The binder covers a patch of β-strands and an adjoining loop on a WGR domain-containing protein from Paenibacillus. The strands mix hydrophobic side chains with polar and charged ones, while the loop offers a proline, a leucine and exposed backbone. A 74-residue minibinder meets this surface with its first and fourth helices.

Target sequence: MMTIRHSIACDGSDVLVRETGLRSFEVSIQARINPLGKGNVLETFAGLEEAVAAAEHFCKLHAAAKEQGYHLEEGYFVKVDKPKHHVGRLLQERKSPDDLAALLLAQI

Starting binder: SFSYLIEKLKERAQMHPKYAYYFEEVITALENGEPESTILKIAEKGIGQGDEEVDIFFKALIPRLREKFAELNQ

Predicted starting complex, target first:
């Protein structure tokens, strides 16, 4: 049985932390205006505190990516004619919003 | 089946513990096989309870229940 452990409002979306099993915590995102939608899984973590921190961190990464013209698509930050960036990997690496912005700006 | 909607209702009861009764009453009615009209009346109770996200959910749920019942009757 999945258990909701944390929920954050994030620019028109809810970022959810679900306990999906022993030491399994899924971070996902769902649009607030479509609460019956499936949403997108961003990454899974072994610890609750780690997953909650990642959910909060995602909101900052999303804002940084959006300022550079990227949007979220199936767990990736994407922009036409640019490389995709896997959000789960960015969260695992603890990529800072400033480092992400610099990376995305340098994409030619 | 109503398994996806029941899953979403259970999630929302956990997200909004203050309003859990409204989600759980719909779950119980669905699991008991109550008629569509009864289930819709129960779901309507969740509208206007003072929380914006709860309100949005139940307003979205009503047409989705109608759609699901129409599918099951085909």
């Amino acid at each position: 049985m999945m258990t909701i452990r944390h929920s954050i409002a994030c620019d028109g979306s809810d970022v959810l932390v679900r306990e999906t099993g022993l030491r399994s915590f899924e971070v996902s995102i769902q649009a607030r205006i479509n609460p019956l939608g499936k949403g997108n899984v961003l990454e899974t973590f072994a610890g609750l505190e780690e997953a909650v921190a990642a959910a909060e961190h995602f909101c900052k990464l999303h804002a940084a990516a959006k300022e550079q013209g990227y949007h979220l698509e199936e767990g990736y930050f994407v922009k036409v004619d640019k490389p995709k960036h896997h959000v789960g990997r960015l969260l695992q690496e603890r990529k800072s919003p400033d480092d992400l912005a610099a990376l995305l700006l340098a994409q030619i | 089946s109503f398994s996806y909607l029941i899953e979403k209702l259970k999630e929302r009861a956990q997200m909004h513990p203050k309003y859990a009764y409204y989600f759980e009453e719909v779950i119980t009615a669905l699991e008991n096989g109550e008629p569509e009209s009864t289930i819709l009346k129960i779901a309507e109770k969740g509208i206007g309870q003072g929380d914006e996200e709860v309100d949005i959910f139940f307003k979205a749920l009503i047409p989705r229940l109608r759609e699901k019942f129409a599918e099951l009757n085909q």

All structures here are computed, and every change in binding reflects a prediction model's assessment of the interface, with nothing measured. Each variant makes substitutions in the baseline, meaning the best binder so far, and is compared with it.

## Serine at position 15

Can Met15Ser out-bind the baseline? No, it is predicted to fall far short. In helix 1, the binder's Met15 rests against target Ile4 and Leu16. With serine, the model finds no reliable binding arrangement, perhaps because such a small, polar side chain cannot cover that hydrophobic patch.

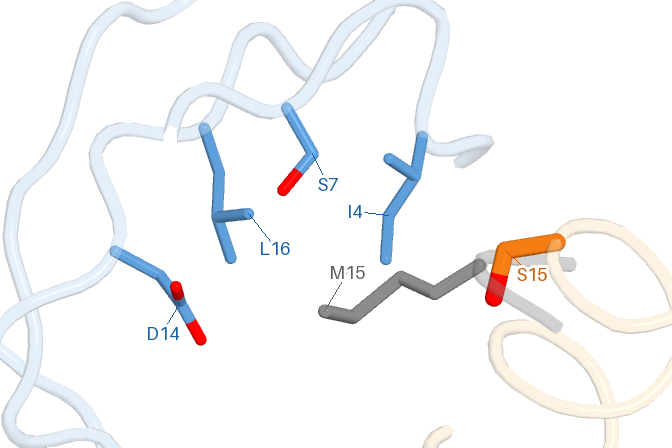
Met15Ser, with the old side chain in gray, the new one in orange, and target Ile4, Ser7, Asp14 and Leu16 in blue. Only one of the repeated predictions is pictured each time, with dashes for its possible hydrogen bonds; the text counts only contacts that most of the models share.

## Tyrosine at position 61

Where does Leu61Tyr land relative to the baseline? Below it, in the prediction. This helix 4 leucine only grazes target Leu36. Tyrosine makes fuller contact, but binder Tyr4 loses its hydrogen bond to the backbone of target Gly37, suggesting that the larger ring disturbs the fit along the loop.

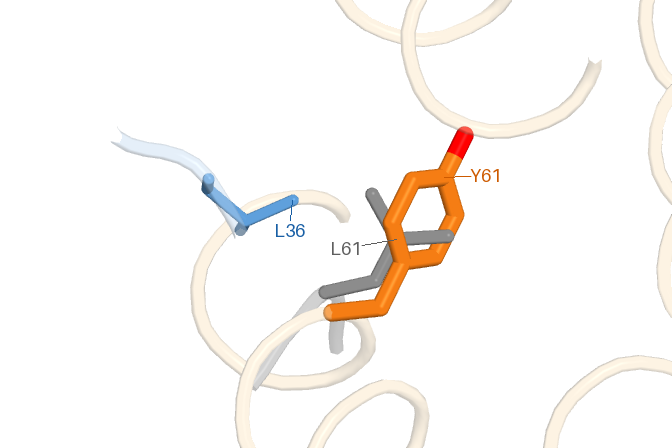
Leu61Tyr beside target Leu36.

## Positions 14, 15 and 24

Does Gln14Glu + Met15Lys + Glu24Asp loosen the binder's hold? Yes, the modelled hold is reduced. Binder residue 14 trades its contacts with target Ile4 for a hydrogen bond to Thr3. Lys15 keeps target Ile4 and bonds to Ser7 but leaves Leu16, while position 24, in helix 2, has no lasting contact either way. Lost hydrophobic cover may contribute, although binder Leu61 gains packing against target Leu36.

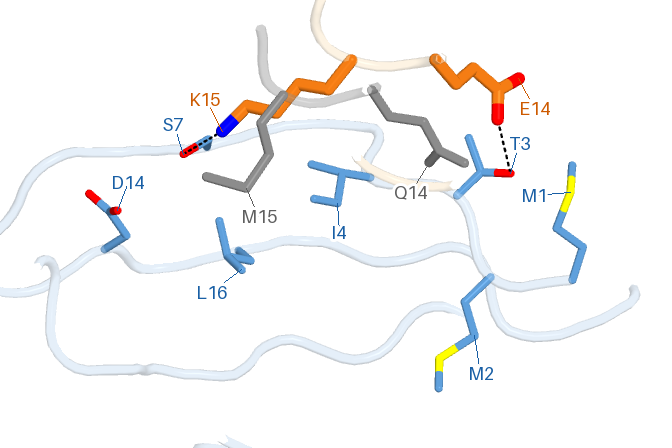
Gln14Glu + Met15Lys near target Thr3, Ile4, Ser7 and Leu16.

## Positions 7, 12 and 56

What does Glu7Asp + Arg12Ala + Ile56Pro do to the strength of the complex? It is predicted to weaken it. The helix 1 substitutions remove only glancing contacts, while Pro56 gives up most of isoleucine's packing against target Pro35. Proline could also distort helix 4, but its effect is not isolated here.

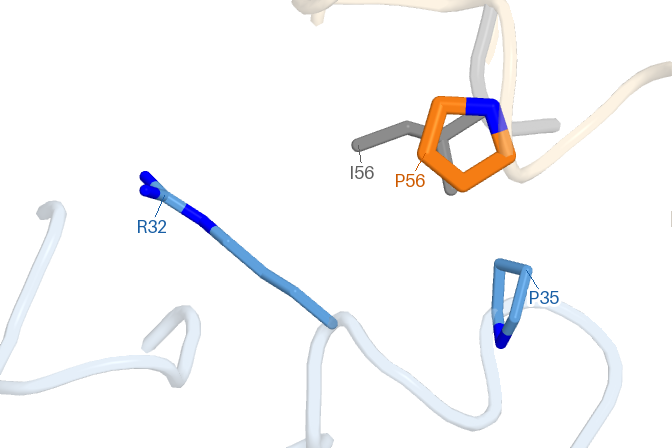
Ile56Pro beside target Arg32 and Pro35.

## Threonine at position 4

Is Tyr4Thr predicted to bind more strongly? No, it appears to bind more weakly. From helix 1, Tyr4 lies against target Leu36 and Lys38 and hydrogen-bonds to the backbone of Leu36, Gly37 and Lys38. Threonine also has a hydroxyl, but it seems too short to reach the loop and makes no stable contact.

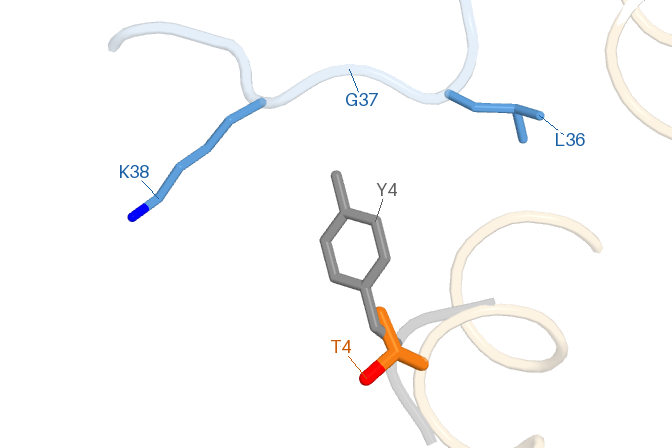
Tyr4Thr with target Leu36, Gly37 and Lys38.

## Leucine at position 4

Can Tyr4Leu out-bind the baseline? No, its computed binding falls far short. Leucine cannot supply tyrosine's side-chain hydrogen bonds, and it fails to keep the loop packing too. Binder Met15 also loses contact with target Ile4, so the disturbance may spread along helix 1.

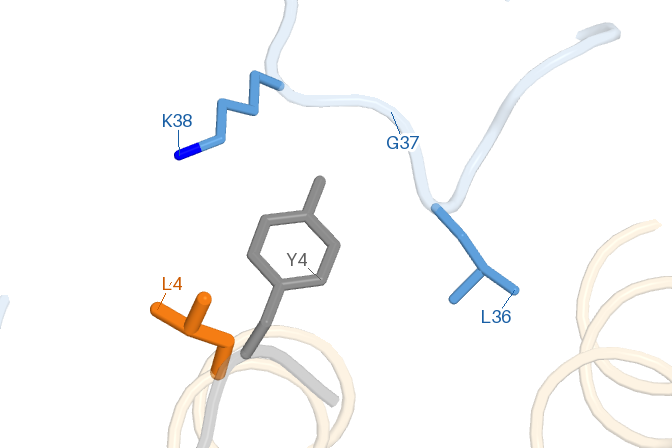
Tyr4Leu with target Leu36, Gly37 and Lys38.

## Positions 12, 15 and 56

Where does Arg12Tyr + Met15Tyr + Ile56Leu land? Above the baseline in predicted binding, so all three substitutions carry forward. Where Arg12 only skimmed the surface, Tyr12 sits against target Ile4 and hydrogen-bonds to Gln30. Tyr15 leaves target Leu16 but spans Ile4, His6 and Ser7, bonding to the Ser7 backbone. Residue 56 shifts from target Pro35 to Arg32.

Elsewhere, binder Leu5 gains packing against target Leu36, while binder Gln14 lets go of target Ile4. Tyrosine's ring and hydroxyl plausibly suit these partly hydrophobic, partly polar strands, though the gain belongs to the whole set.

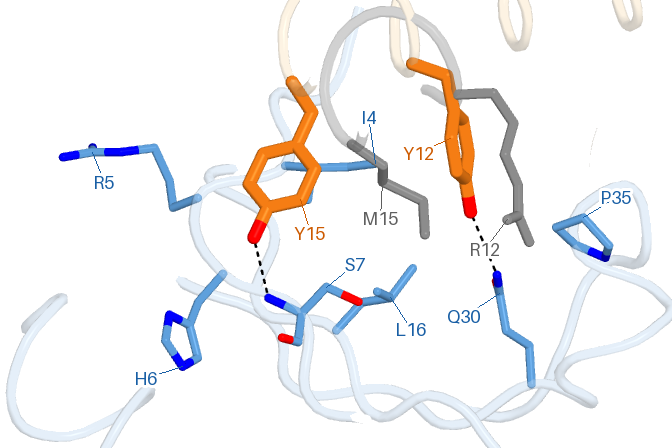
Arg12Tyr + Met15Tyr with target Ile4, His6, Ser7 and Gln30.

## Asparagine at position 14

Does Gln14Asn reduce the binder's hold? No, the predicted hold becomes firmer, and Asn14 joins the baseline. The helix 1 glutamine now leans on target Thr3, which the shorter asparagine hardly reaches. The contacts do not explain the improvement.

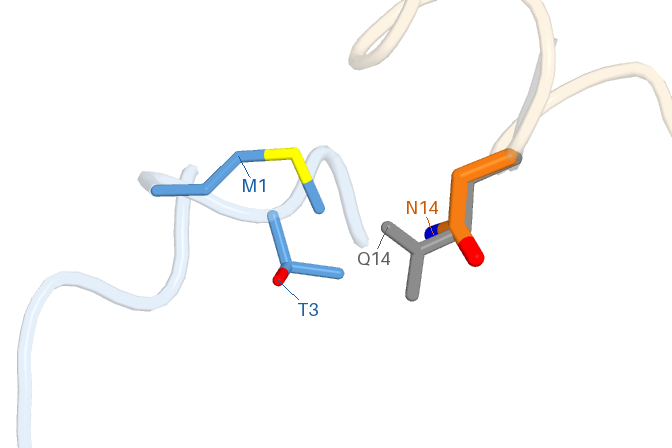
Gln14Asn near target Met1 and Thr3.

## Positions 53, 57 and 64

What does Glu53Thr + Phe57Arg + Arg64Lys do to the complex? It greatly weakens the predicted binding. Along helix 4, residue 53 switches its hydrogen bond from target Ser7 to Arg32, and Arg57 forms a salt bridge with target Asp14 but loses phenylalanine's contact with Leu36. Binder residues 4 and 64 both stop bonding to the target's Leu36 backbone, and binder Glu52 loses its salt bridge to target Arg32. New loop contacts from binder Tyr12 apparently cannot compensate.

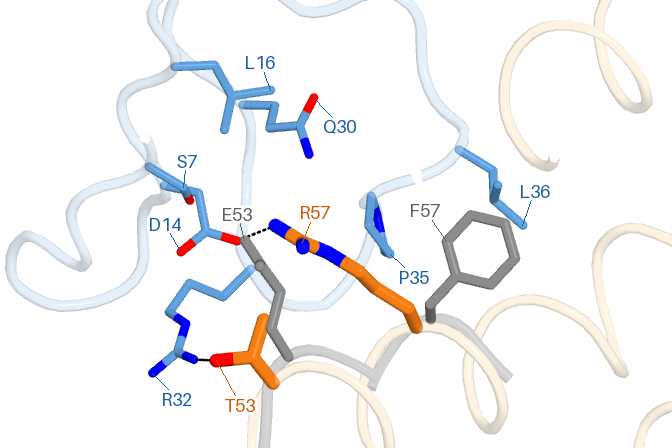
Glu53Thr + Phe57Arg among target Ser7, Asp14, Arg32, Pro35 and Leu36.

## Threonine at position 56

Is Leu56Thr predicted to bind more strongly? No, it comes out weaker. Leucine lies along target Arg32, whereas threonine touches Ile33 instead. The longer hydrophobic side chain may be a better partner for arginine's carbon stem, and leucine generally suits a helix better.

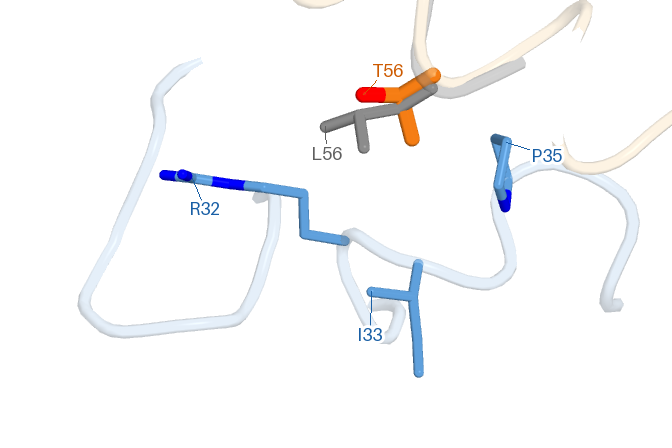
Leu56Thr beside target Arg32, Ile33 and Pro35.

## Positions 11, 61 and 64

Can Glu11Lys + Leu61Ile + Arg64Glu beat the baseline? No, it is predicted to fall far short, with no dependable placement on the target. Binder Glu11 normally forms a salt bridge with target Arg18, which lysine would be expected to repel. Binder Leu61 and Arg64 both contact target Leu36, so several losses could contribute.

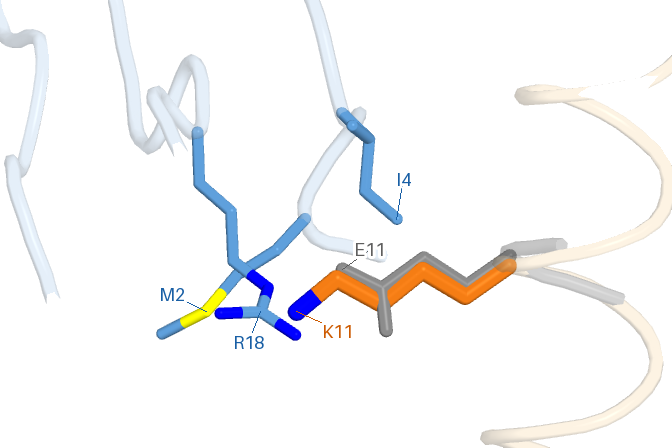
Glu11Lys laid onto the baseline's pose, near target Met2, Ile4 and Arg18.

## Positions 5, 11 and 52

Where does Leu5Lys + Glu11Thr + Glu52Leu land? Far below the baseline in the model, which cannot settle on a bound arrangement. A charge replaces the leucine that meets target Leu36, and the glutamates that pair with target Arg18 and Arg32 disappear. Any of these could matter.

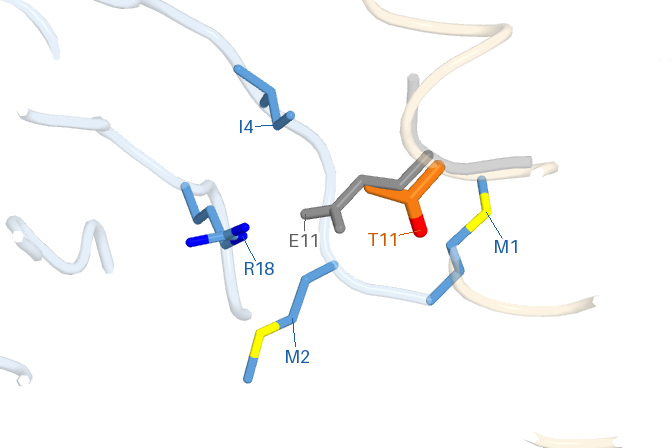
Glu11Thr laid onto the baseline's pose, near target Ile4 and Arg18.

## Glutamate at position 8

Does Lys8Glu loosen the hold? Yes, the predicted hold drops sharply, and the binder's placement becomes uncertain. In helix 1, Lys8 touches target Leu36 and sits near the positive Arg18, so reversing its charge looks attractive on paper. That pairing does not explain the result, though lysine's long stem may matter for packing.

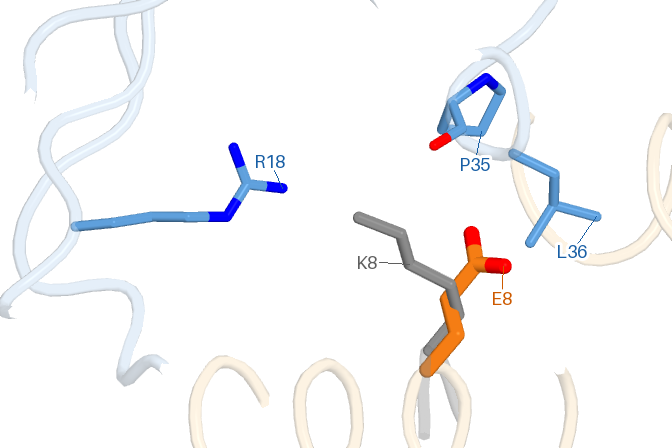
Lys8Glu laid onto the baseline's pose, near target Arg18, Pro35 and Leu36.

## Glutamine at position 53

What does Glu53Gln do to the strength of the complex? It is predicted to strengthen it, and Gln53 is kept. The helix 4 glutamate hydrogen-bonds to target Ser7 but sits near the negatively charged Asp14. Glutamine keeps the Ser7 bond and adds one to Asp14, probably turning repulsion into attraction with little change in shape.

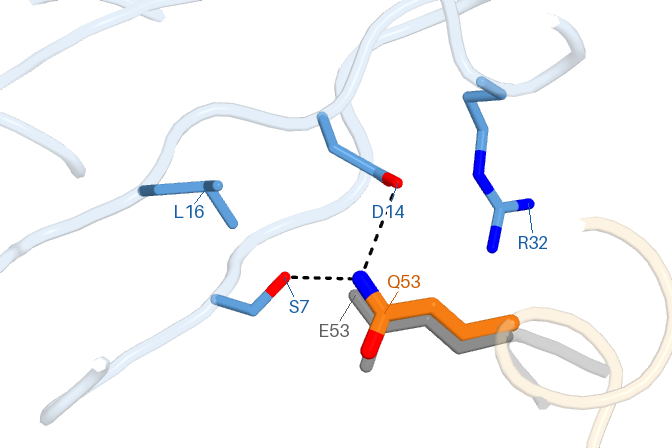
Glu53Gln with target Ser7, Asp14, Leu16 and Arg32.

## Methionine at position 15

Is Tyr15Met predicted to bind more strongly? No, it appears much weaker. Restoring methionine retains contact with target Ile4 but gives up His6 and Ser7, including the backbone hydrogen bond. Binder Glu11 also loses packing against target Arg18. This reversal isolates Tyr15 and supports its importance in the current baseline.

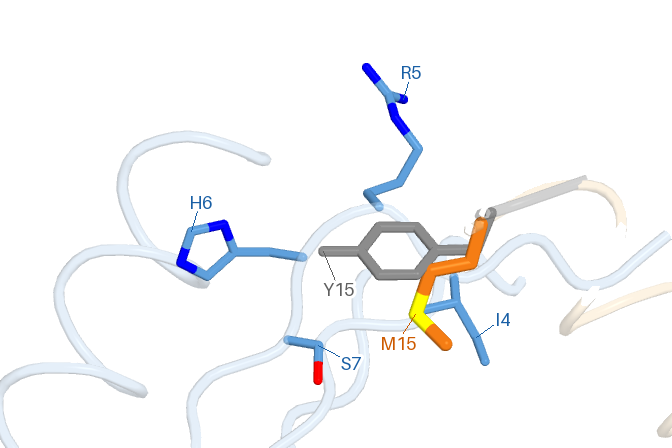
Tyr15Met beside target Ile4, Arg5, His6 and Ser7.

## Positions 4, 12 and 53

Can Tyr4Leu + Tyr12Phe + Gln53Asp out-bind the baseline? No, the prediction puts it far behind. Leu4 loses the bond to the target's Leu36 backbone, and Phe12 rests on target Ile4 and Pro35 without a hydroxyl for Gln30. Asp53 gains a salt bridge with target Arg32 but drops glutamine's hydrogen bonds and returns negative charge near Asp14. The individual costs cannot be separated.

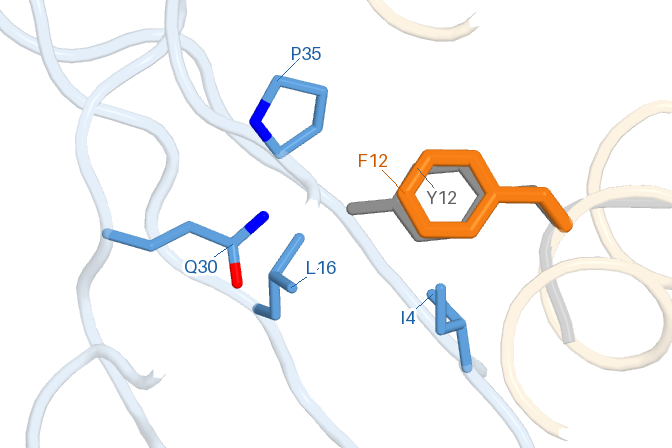
Tyr12Phe among target Ile4, Leu16, Gln30 and Pro35.

## Histidine at position 53

Where does Gln53His land? Far below the baseline in computed binding. Histidine only brushes target Ser7 and Asp14, both of which glutamine hydrogen-bonds to. Its rigid ring probably cannot place polar atoms where the flexible amide does.

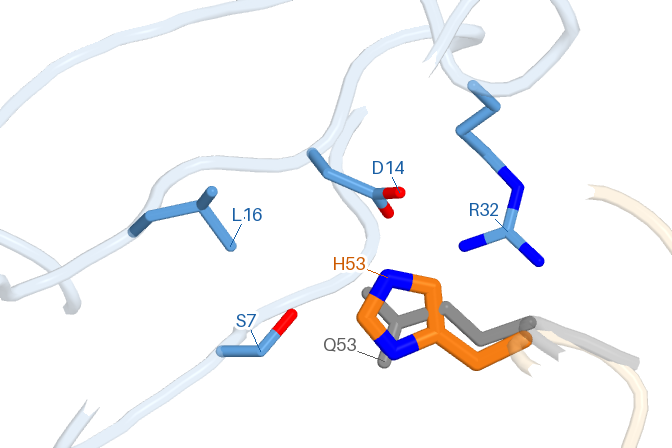
Gln53His with target Ser7, Asp14, Leu16 and Arg32.

## Positions 11, 52 and 56

Does Glu11Asp + Glu52Gln + Leu56Asp reduce the hold? Yes, the modelled hold is greatly reduced. Asp11 preserves the salt bridge to target Arg18 and adds a bond to the Ile4 backbone, though it no longer packs against Arg18. Gln52 loses glutamate's packing and salt bridge with target Arg32, while Asp56 touches that arginine without pairing with its charge. A poorer fit around Arg32 is one possible cause.

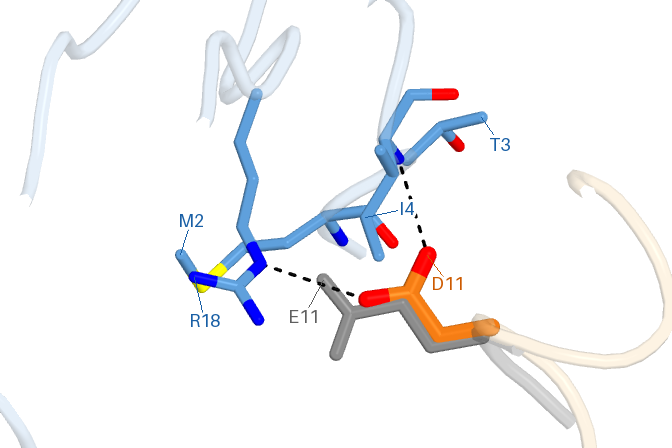
Glu11Asp near target Met2, Thr3, Ile4 and Arg18.

## Tyrosine at position 64

What does Arg64Tyr do to the strength of the complex? Nothing notable is predicted, so the baseline keeps Arg64. Tyrosine maintains this helix 4 position's packing against target Leu36 but drops the backbone hydrogen bond, suggesting that this bond is dispensable here.

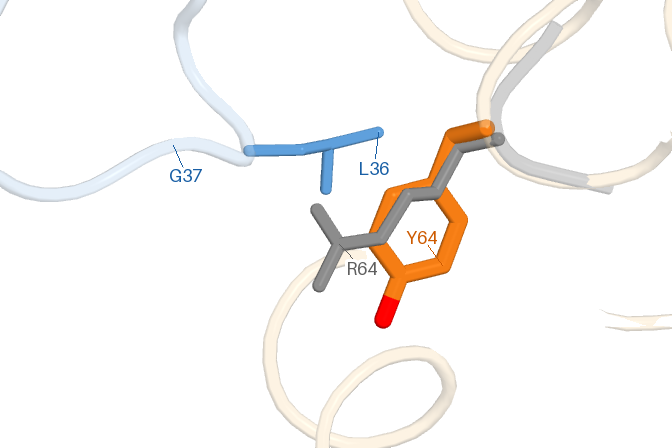
Arg64Tyr beside target Leu36 and Gly37.

## What this target wants

The best design carries Arg12Tyr + Gln14Asn + Met15Tyr + Glu53Gln + Ile56Leu. It is predicted to bind far better than the starting binder, with a confidently modelled interface.

Final binder: SFSYLIEKLKEYANYHPKYAYYFEEVITALENGEPESTILKIAEKGIGQGDEQVDLFFKALIPRLREKFAELNQ

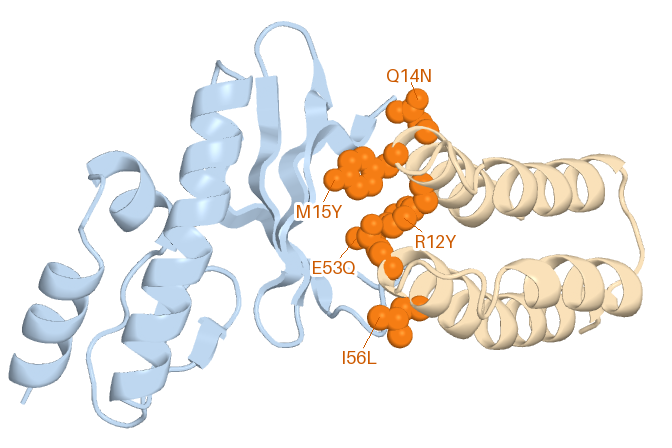
The final complex, with the target in pale blue, the binder in pale orange and side chains that differ from the start as orange spheres.

On helix 1, the predictions favor tyrosines that reach hydrogen-bond partners: Tyr4 at the target's loop backbone and Tyr15 across target Ile4, His6 and Ser7. Tyr12 plays a similar role at target Ile4 and Gln30, though it is never tested alone. Lysine is preferred over glutamate at binder position 8, and asparagine over glutamine at 14, for less evident reasons.

On helix 4, they favor a neutral amide at 53 to link target Ser7 and Asp14, and leucine at 56 against target Arg32. Binder Phe57, Ala60 and Leu61, helped by Leu5, give the target's Pro35 and Leu36 hydrophobic cover, while position 64 accepts arginine or tyrosine. Binder Glu11 and Glu52 pair with target Arg18 and Arg32 and look worth keeping, although that evidence comes from combined substitutions.

The predictions argue against replacing Tyr4 or Tyr15 with smaller side chains, putting an acid or histidine at 53, using threonine at 56, or enlarging 61 to tyrosine. They also suggest weighing any new salt bridge against the packing and hydrogen bonds it displaces.